The most distinctive feature of this binding site is a phenylalanine exposed on a loop, a greasy aromatic ring surrounded by acidic residues. It belongs to a DUF6876 domain-containing protein from an unclassified member of Candidatus Gastranaerophilales, and the chain used here may be only one domain of it. The binder is a minibinder of 74 residues. Everything below is computed: nobody made or tested any of these proteins, and the structures and the effects on binding alike are predictions.

Target sequence: MLSYLDVLDIYNRNHGTTQYFKRPYNGNLLYTDGIMDFQKSLEAFWIVDNVISYMPKILERFRKYESTYYTIEIVLNKEYSGYMEVYAEDYNDNSDFDEHITIIKQEIPFIDLPYNEEEELTSYKMYLRILSYEKEQFVLLLPTED

Starting binder sequence: MLTYEEVKNMTKEELKELAKEVLEKVLKKKGIKEEDVTYELSKFRDMDYAYIGVELRNKKTGQYRTFRAPIAKV

A model of the two together, with the target as the first chain:
């Protein structure tokens, strides 16, 4: 298994994309060079598959509120147990903190991603943003590509 | 805001106190009475920031509300 520092290197070597990828038979989710690098390097192809499974709720929220930007977060503890969450952020408060509006939170009994021993919990973030309103297409990307 | 090194060097007691300060700010700003909720406090980081996380659960409705406060830039 790669180390947590190796994952940070994946983020740091991906600052934009040259193309978009998609799974067969799915037209609503595209993903970047950075996401492809992440899933291949970590053998974490389940991440894109999980996001695809979340797209119906994401599209429902997009249609209702015109929400065009979401965060995907994977959190794990030292036992490699945790969750994958889709949330929107509420910035209306102008405060020292943000409220997260959870769209989906999926418990995952075993997350095969590196754990950062310097913290109690390890967090990996990805962003999901609108690419085409007409096609209702979103792109999944690394924070460093945004 | 603290530096990440300062956060890493905080004792468990100092971290608990900081987390309680964040909780109090959230409760005050959102008009939530502490007696009406249970809470979970956590500390974590991403590539940009270390955070205090606050998860509140309303005792009567079971509704969750989740908040994140950056406390240091990594």
């Amino acid at each position: 298994m790669l180390s947590y520092l190796d994952v940070l290197d994946i983020y740091n070597r991906n600052h934009g994309t040259t193309q978009y990828f998609k799974r067969p038979y799915n037209g609503n989710l595209l993903y970047t060079d950075g996401i492809m690098d992440f899933q291949k390097s970590l053998e974490a192809f389940w991440i894109v598959d999980n996001v695809i499974s979340y797209m119906p709720k994401i599209l429902e929220r997009f249609r209702k509120y015109e929400s065009t930007y979401y965060t995907i977060e994977i959190v794990l503890n030292k036992e490699y147990s945790g969750y994958m969450e889709v949330y929107a952020e509420d910035y209306n408060d102008n405060s020292d903190f943000d409220e997260h509006i959870t769209i989906i939170k999926q418990e995952i009994p075993f997350i095969d991603l590196p754990y950062n021993e310097e913290e109690e919990l390890t967090s990996y973030k990805m962003y999901l943003r609108i690419l085409s309103y007409e096609k209702e297409q979103f792109v999944l990307l690394l924070p460093t590509e945004d | 805001m603290l530096t990440y090194e300062e956060v890493k060097n905080m004792t468990k007691e100092e971290l608990k106190e900081l987390a309680k300060e964040v909780l109090e700010k959230v409760l005050k700003k959102k008009g939530i009475k502490e007696e009406d909720v249970t809470y979970e406090l956590s500390k974590f980081r991403d590539m940009d920031y270390a955070y205090i996380g606050v998860e509140l659960r309303n005792k009567k409705t079971g509704q969750y509300r989740t908040f994140r406060a950056p406390i240091a830039k990594v």

The exposed ring is the target's F97. In the starting model, the binder surrounded it with V26, K29 and K30 from its second helix and F67 and A69 from its third strand. Nearby, binder K25 paired with the target's D96, and binder R65 with E99. A second acidic patch, E118 to E120, faced the binder's first strand, where K43 formed a salt bridge with E119 and F44 lay against L121. Two target lysines broke the pattern: K125 met binder D46, and K105 met binder E55. Each step below tested one or more substitutions on the current lead, meaning the best design up to that point.

The first step was K43H, on the binder's first strand. The short version for K43H: likely no change. The lysine had formed a salt bridge with the target's E119, while the histidine made only slight contact with it. Elsewhere, binder K29 gained a hydrogen bond to the backbone of N94 but no longer packed against S95, and K30 lost its salt bridge with D93. Histidine is mostly neutral near physiological pH, so the flat result suggests that this charge pair contributed little by itself. The starting design remained the current lead.

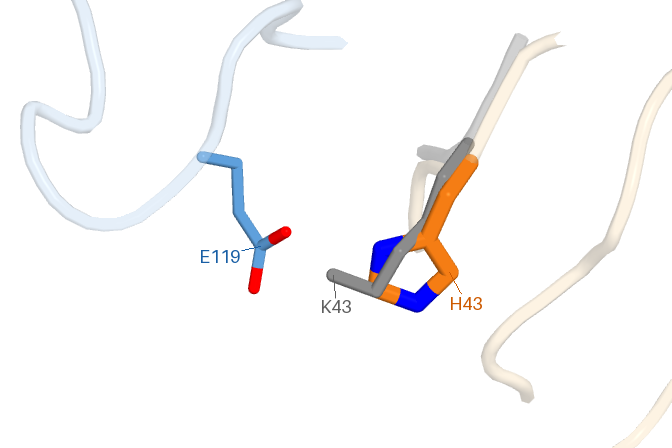
Close-up of K43H with the target's E119; the old side chain is gray, the new one orange and the target's residues blue. Only one of the repeated predictions is pictured each time, with dashes for its possible hydrogen bonds; a bond that most other predictions lack is treated as absent in the text.

The next step was A69Y, on the third strand. If A69Y was introduced into the binder, binding was predicted to weaken by a large margin. A69 had been a small residue resting against the target's F97, and the model could not place the tyrosine there with any confidence. A likely reason is size: a bulky ring had to fit where a single methyl group had been. The current lead did not change.

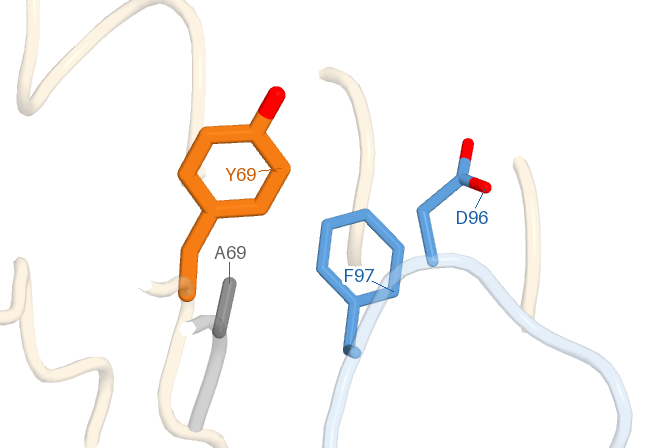
Close-up of A69Y with the target's D96 and F97.

Three substitutions came together in the following step: K43Y + F44N + M47P. If I had to sum up K43Y + F44N + M47P in a word, it would be worse, and by a wide predicted margin. Before the change, K43 paired with E119, F44 packed against L121, and M47, in the loop after the strand, lay against the target's Y11 and T144. None of the three replacements could be positioned reliably. Polar asparagine was probably a poor partner for the greasy L121, but the trio was tested as a unit and the blame cannot be divided. The lead stayed in place.

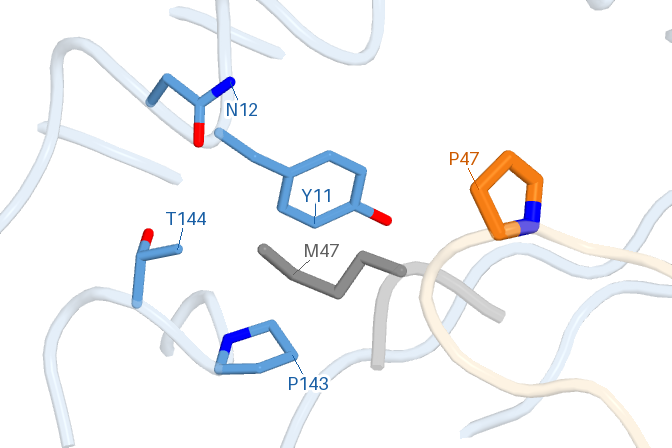
Close-up of M47P, laid onto the earlier design's pose, with the target's Y11, N12, P143 and T144.

Another triple followed, spread over the second helix and two strands. Annotation // K25E + F44I + F67N // probably a much worse binder. K25 had paired with D96, F44 had packed on L121, and F67 had covered both F97 and E99. The model gave no dependable placement for any of the new side chains. K25E set a negative charge where a positive one had faced an aspartate, which may have caused repulsion, though this step could not separate that from the other two changes. The current lead was kept.

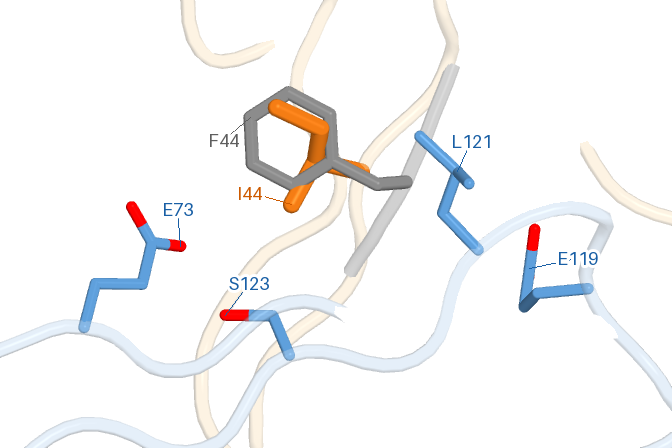
Close-up of F44I, laid onto the earlier design's pose, with the target's E73, E119, L121 and S123.

K25P then altered the same helix position by itself. The predicted effect of K25P on binding was strongly negative. The lysine's salt bridge with D96 had no counterpart in the variant, whose proline could not be placed with confidence. Proline carries no charge and tends to disrupt helices, so the substitution probably cost both the pairing and some of the helix that supported it. The lead was unchanged.

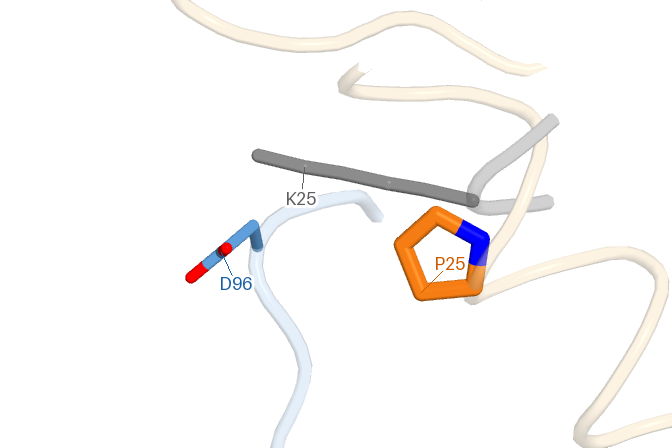
Close-up of K25P, laid onto the earlier design's pose, with the target's D96.

Next came R65Q, on the third strand. Next to the current lead, the R65Q variant was predicted to bind the target worse, a plain loss but not among the largest. R65 had formed a salt bridge with E99, beside the exposed ring. Glutamine is polar but uncharged, so it could not replace that pairing, and its position in the model was uncertain. The likeliest reading is that E99 favored a positive partner. The substitution was not carried forward.

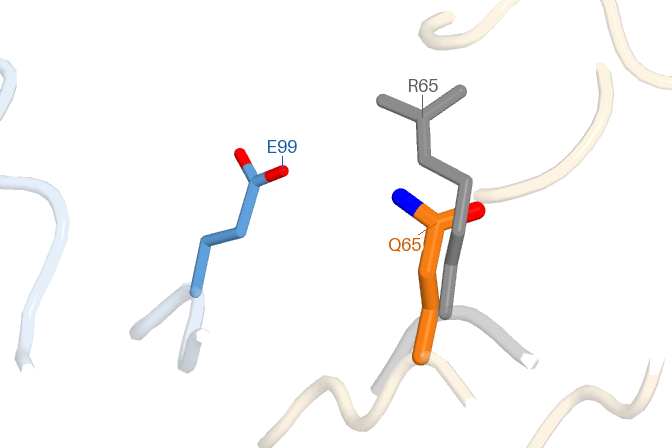
Close-up of R65Q with the target's E99.

One position along, T66S removed a single methyl group. The short version for T66S: likely better binding. T66 had shared a backbone-to-backbone hydrogen bond with the target's H100 and had also packed against it. S66 kept the hydrogen bond but not the packing, and K30 lost a salt bridge with D93. On paper these are losses, so the contacts do not explain the gain. T66S was carried forward as the new current lead.

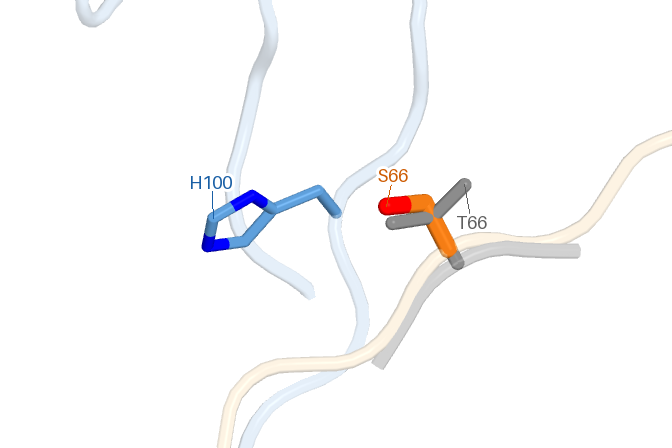
Close-up of T66S with the target's H100.

F44I now appeared alone, on the first strand. If F44I was introduced into the binder, binding was predicted to improve by a large margin. The phenylalanine had packed only on L121, while the isoleucine reached V75, L121 and S123. The strand around it also settled: the backbones of K43 and R45 both gained hydrogen bonds with the backbone of L121, and K43's backbone gained another to E120. A compact, branched, greasy side chain probably suited this strand-to-strand contact better than a flat ring. The result also suggests that the earlier triple containing F44I failed because of K25E, F67N or both. This design became the current lead.

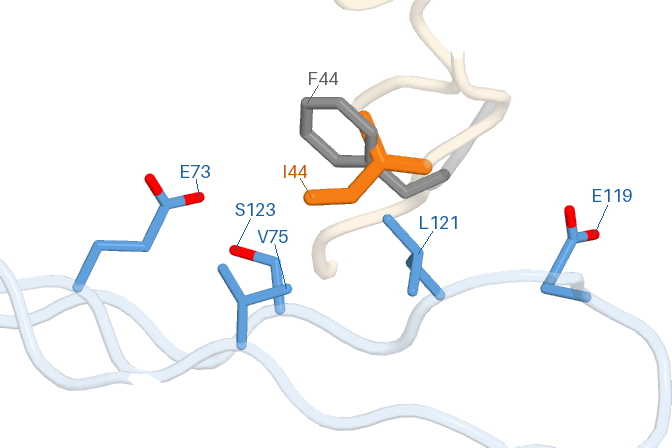
Close-up of F44I with the target's E73, V75, E119, L121 and S123.

The second helix was revisited with V26Y. If I had to sum up V26Y in a word, it would be worse, again with a large predicted drop. V26 had packed directly on the target's F97, and the tyrosine that replaced it had no trustworthy position. As with A69Y, a much larger side chain was pushed against the exposed ring, and lack of room is the likely problem. The current lead held.

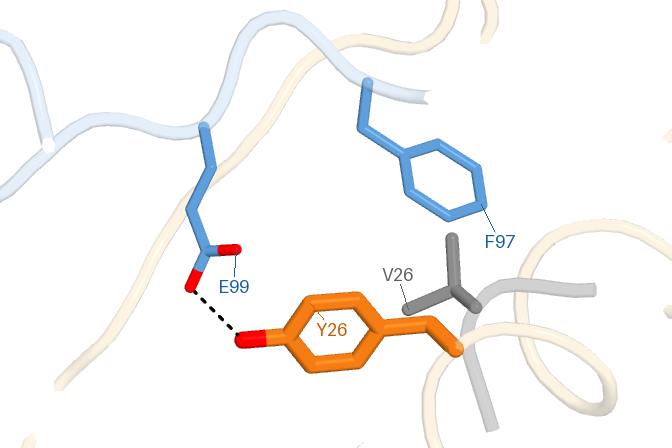
Close-up of V26Y with the target's F97 and E99.

The next step combined two substitutions on the first strand with one on the third. Annotation // K43T + R45E + F67A // probably a much worse binder. In the lead, K43 paired with E119, R45 packed on E119 and shared backbone hydrogen bonds with L121 and S123, and F67 covered F97 and E99. None of the replacements had a clear position. R45E placed an acid beside an acidic patch, where repulsion would be expected, but the loss of the F67 ring came in the same package. The lead stayed as it was.

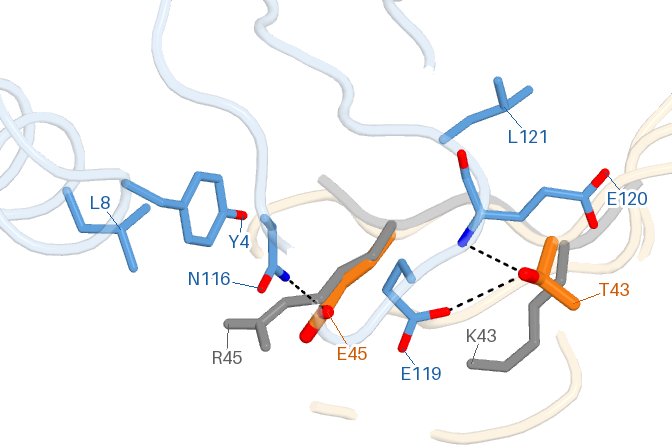
Close-up of K43T and R45E with the target's Y4, L8, N116, E119, E120 and L121.

Y4W + K43H + R65H came next, touching the first helix and two strands. The predicted effect of Y4W + K43H + R65H on binding was strongly negative. Binder Y4 had hydrogen-bonded to E119 and packed on it, whereas W4 only grazed E118. H43 kept its backbone hydrogen bonds but not the salt bridge, and H65 made little contact with E99. R45 gained a salt bridge with E118, yet K30 no longer packed on F97 and I44 withdrew from V75 and S123. Weaker positive charge opposite E99 may have contributed, in line with R65Q, though the three changes cannot be separated. The lead was retained.

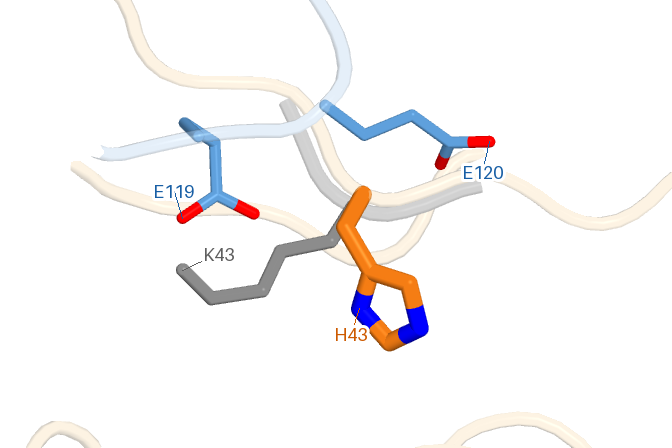
Close-up of K43H with the target's E119 and E120.

A50V enlarged a small residue on the second strand. Next to the current lead, the A50V variant was predicted to bind the target equally well. A50 had no steady contact with the target, and V50 only brushed E119. Two extra methyl groups at the margin of the site probably had little to press against. The substitution was not adopted.

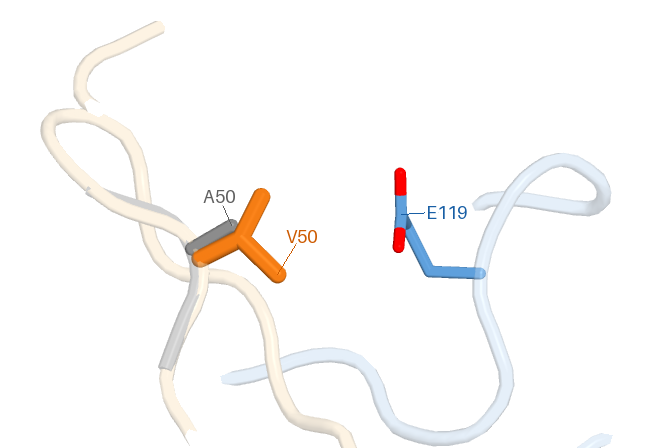
Close-up of A50V with the target's E119.

Another triple, Y4R + R45N + E55D, was then tried on the lead. The short version for Y4R + R45N + E55D: likely worse binding. R4 found no steady partner in place of the tyrosine's contacts with E119. N45 kept packing on E119 and hydrogen-bonded to it, but the backbone hydrogen bonds of residues 43 and 45 were lost. D55 kept its negative charge yet no longer paired with K105, perhaps because aspartate is shorter than glutamate. No single change can be held responsible, and the lead remained.

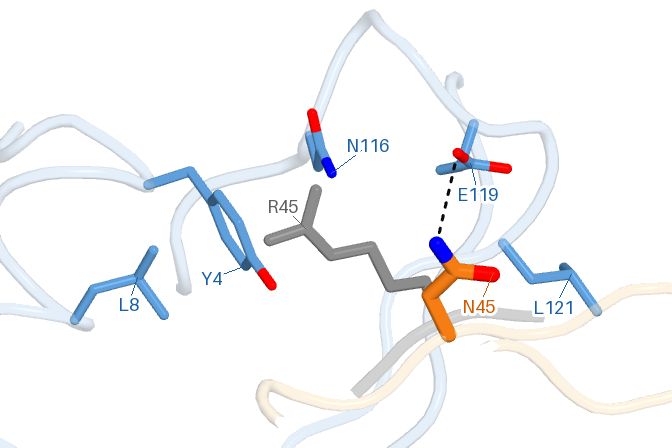
Close-up of R45N with the target's Y4, L8, N116, E119 and L121.

The next combination was I44L + E55P + Y64R. If I44L + E55P + Y64R was introduced into the binder, binding was predicted to weaken by a large margin. L44 kept its packing on L121 but lost V75 and S123. E55 had formed a salt bridge with K105 and Y64 a hydrogen bond with it, and neither replacement made steady contact. Swapping an acid for an uncharged proline while adding an arginine probably left K105 poorly matched, although I44L may have added to the loss. The current lead stood.

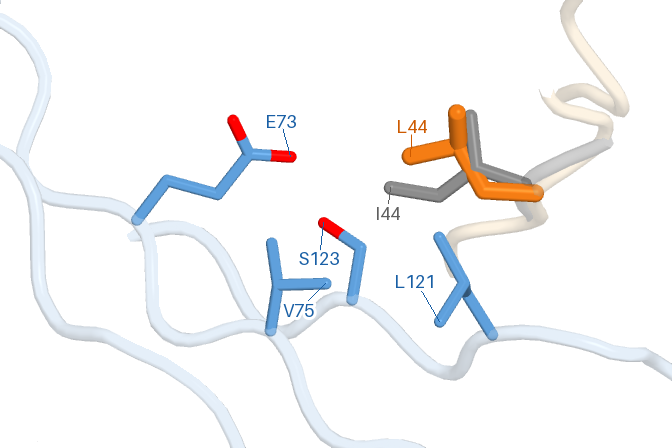
Close-up of I44L with the target's E73, V75, L121 and S123.

L23Y + Y64E + S66T followed, the last of these restoring the original threonine. If I had to sum up L23Y + Y64E + S66T in a word, it would be worse, with a large predicted loss. L23 had made no steady contact with the target, Y64 had hydrogen-bonded to K105, and S66 had bonded backbone to backbone with H100. None of the new side chains was placed with confidence. The contacts do not show which one did the damage, and the threonine had been tolerated in the starting design. The lead was unaffected.

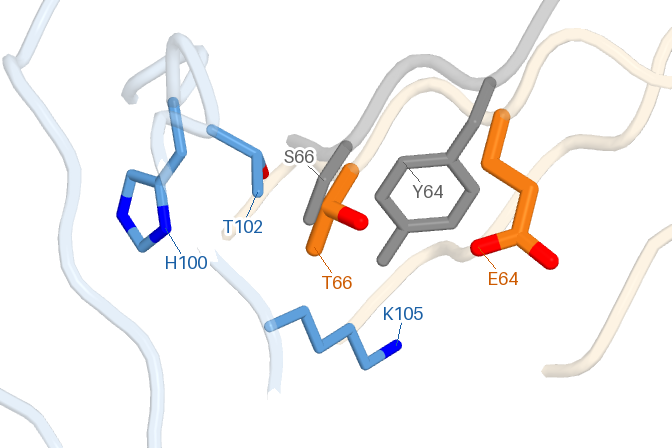
Close-up of Y64E and S66T with the target's H100, T102 and K105.

Y51Q was a single substitution on the second strand. Annotation // Y51Q // probably a much worse binder. Y51 had formed a hydrogen bond with the target's K125, and the model could not settle on a position for the glutamine. Glutamine is also polar, so hydrogen-bonding ability alone does not account for the drop; the loss of a large aromatic ring is the more likely cause. The lead kept its tyrosine.

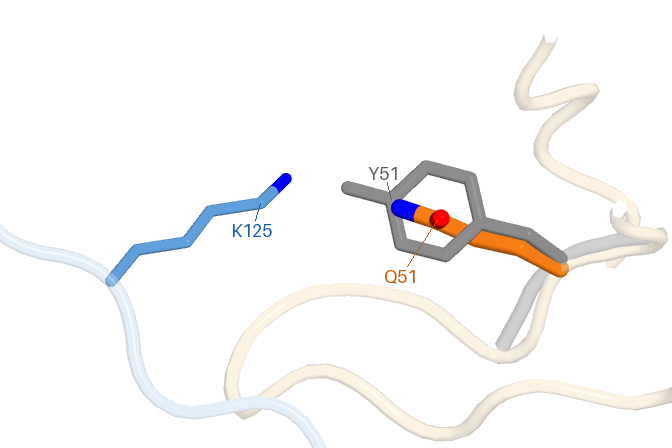
Close-up of Y51Q, laid onto the earlier design's pose, with the target's K125.

K29V + Y64L + S66Y was tested next. The predicted effect of K29V + Y64L + S66Y on binding was strongly negative. V29 packed on both S95 and F97, and Y66 preserved the backbone bond with H100, so those local contacts survived. L64, however, had no steady contact where Y64 had bonded to K105, and E55 lost its salt bridge with the same lysine. Binder M47 also released T144. Greasy leucine was probably a poor match for K105, but the large tyrosine at 66 may have mattered as well. The lead remained.

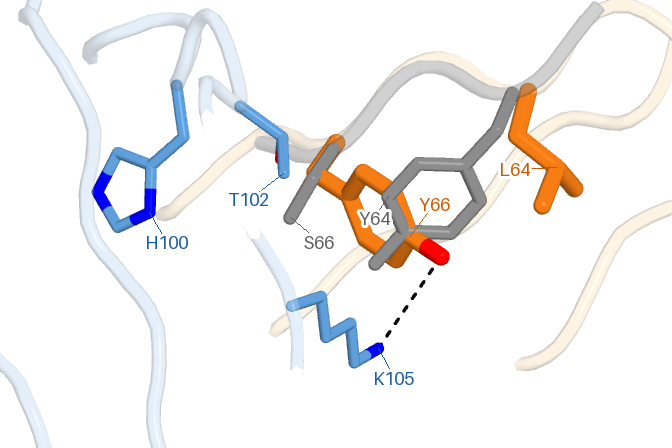
Close-up of Y64L and S66Y with the target's H100, T102 and K105.

D46Y changed the loop residue facing the target's K125. Next to the current lead, the D46Y variant was predicted to bind the target much worse. D46 had formed a salt bridge with K125 and packed on it and S123. Y46 packed on S123, Y124 and K125, so it touched more of the surface but without a charge. Binder Y4 lost its hydrogen bond to E119, and I44 lost V75 and S123. The missing negative charge opposite a lysine is the likeliest reason. D46 was kept.

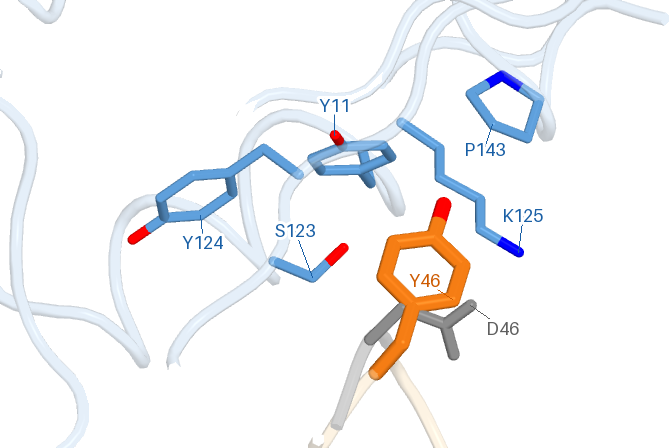
Close-up of D46Y with the target's Y11, S123, Y124, K125 and P143.

Y4S + K43F + A50V brought three positions together at the acidic patch. The short version for Y4S + K43F + A50V: likely better binding. S4 merely skimmed E118, giving up the tyrosine's contacts with E119. F43 lost the lysine's salt bridge but kept both backbone hydrogen bonds, and V50 now packed on E119. R45 gained salt bridges with E118 and E119, while I44 retreated to L121 alone. Perhaps R45 took over the charge pairing that K43 had provided. A50V had been neutral alone, so the gain rested on Y4S, K43F or the combination. All three were carried forward.

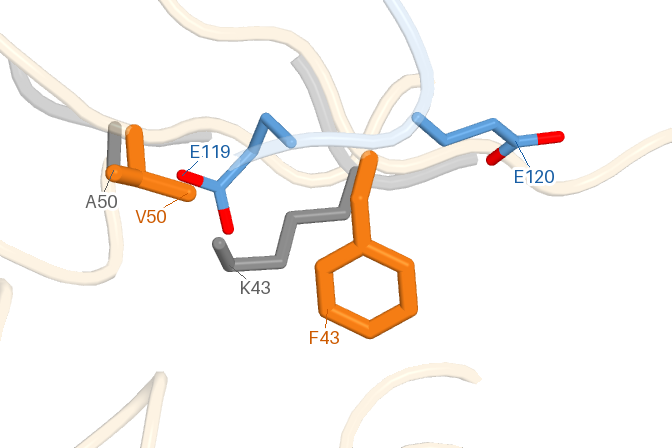
Close-up of K43F and A50V with the target's E119 and E120.

That variant was the overall best, predicted to bind far better than the starting design. It carried Y4S, K43F, F44I, A50V and T66S.

Final binder sequence: MLTSEEVKNMTKEELKELAKEVLEKVLKKKGIKEEDVTYELSFIRDMDYVYIGVELRNKKTGQYRSFRAPIAKV

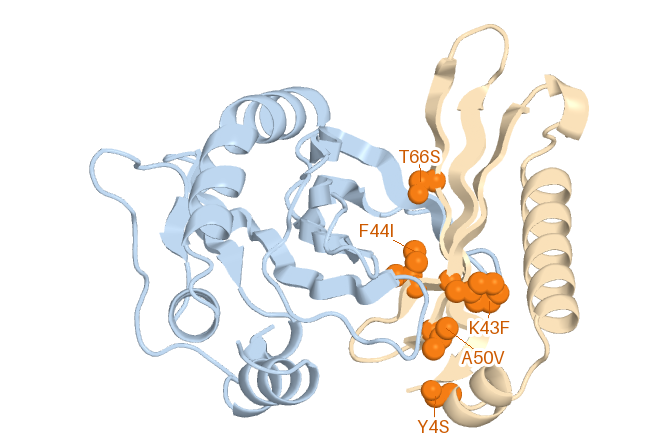
The whole final complex, with the target pale blue, the binder pale orange and the side chains that differ from the start shown as orange spheres.

Taken together, the predictions favor a binder that treats the target's F97 as a ring to be enclosed with care. Small or modest greasy residues suited positions 26 and 69, where tyrosine was costly each time. An aromatic residue at 67 is a reasonable choice, though its replacements failed only in company. Around that ring, the acids called for positive charge: lysine at 25 opposite D96, and arginine at 65 opposite E99.

On the first strand, isoleucine at 44 was the clearest single gain, fitting against L121. Position 43 was more forgiving: histidine was neutral there, and phenylalanine belonged to the best combination. Arginine at 45 appears well suited to E118 and E119, although its replacements were never tested alone. At the target's lysines the charges reverse. Aspartate at 46 and tyrosine at 51 both served K125, and each was costly to replace. Glutamate at 55 and tyrosine at 64 met K105, a sensible pairing to preserve, but one supported only by combined changes. Serine at 66 was modestly named yet useful, for reasons the contacts leave open.

What to avoid follows from this: bulk pressed against F97, proline in the helix at 25, and the loss of a charge that faces its opposite at 46 or 65.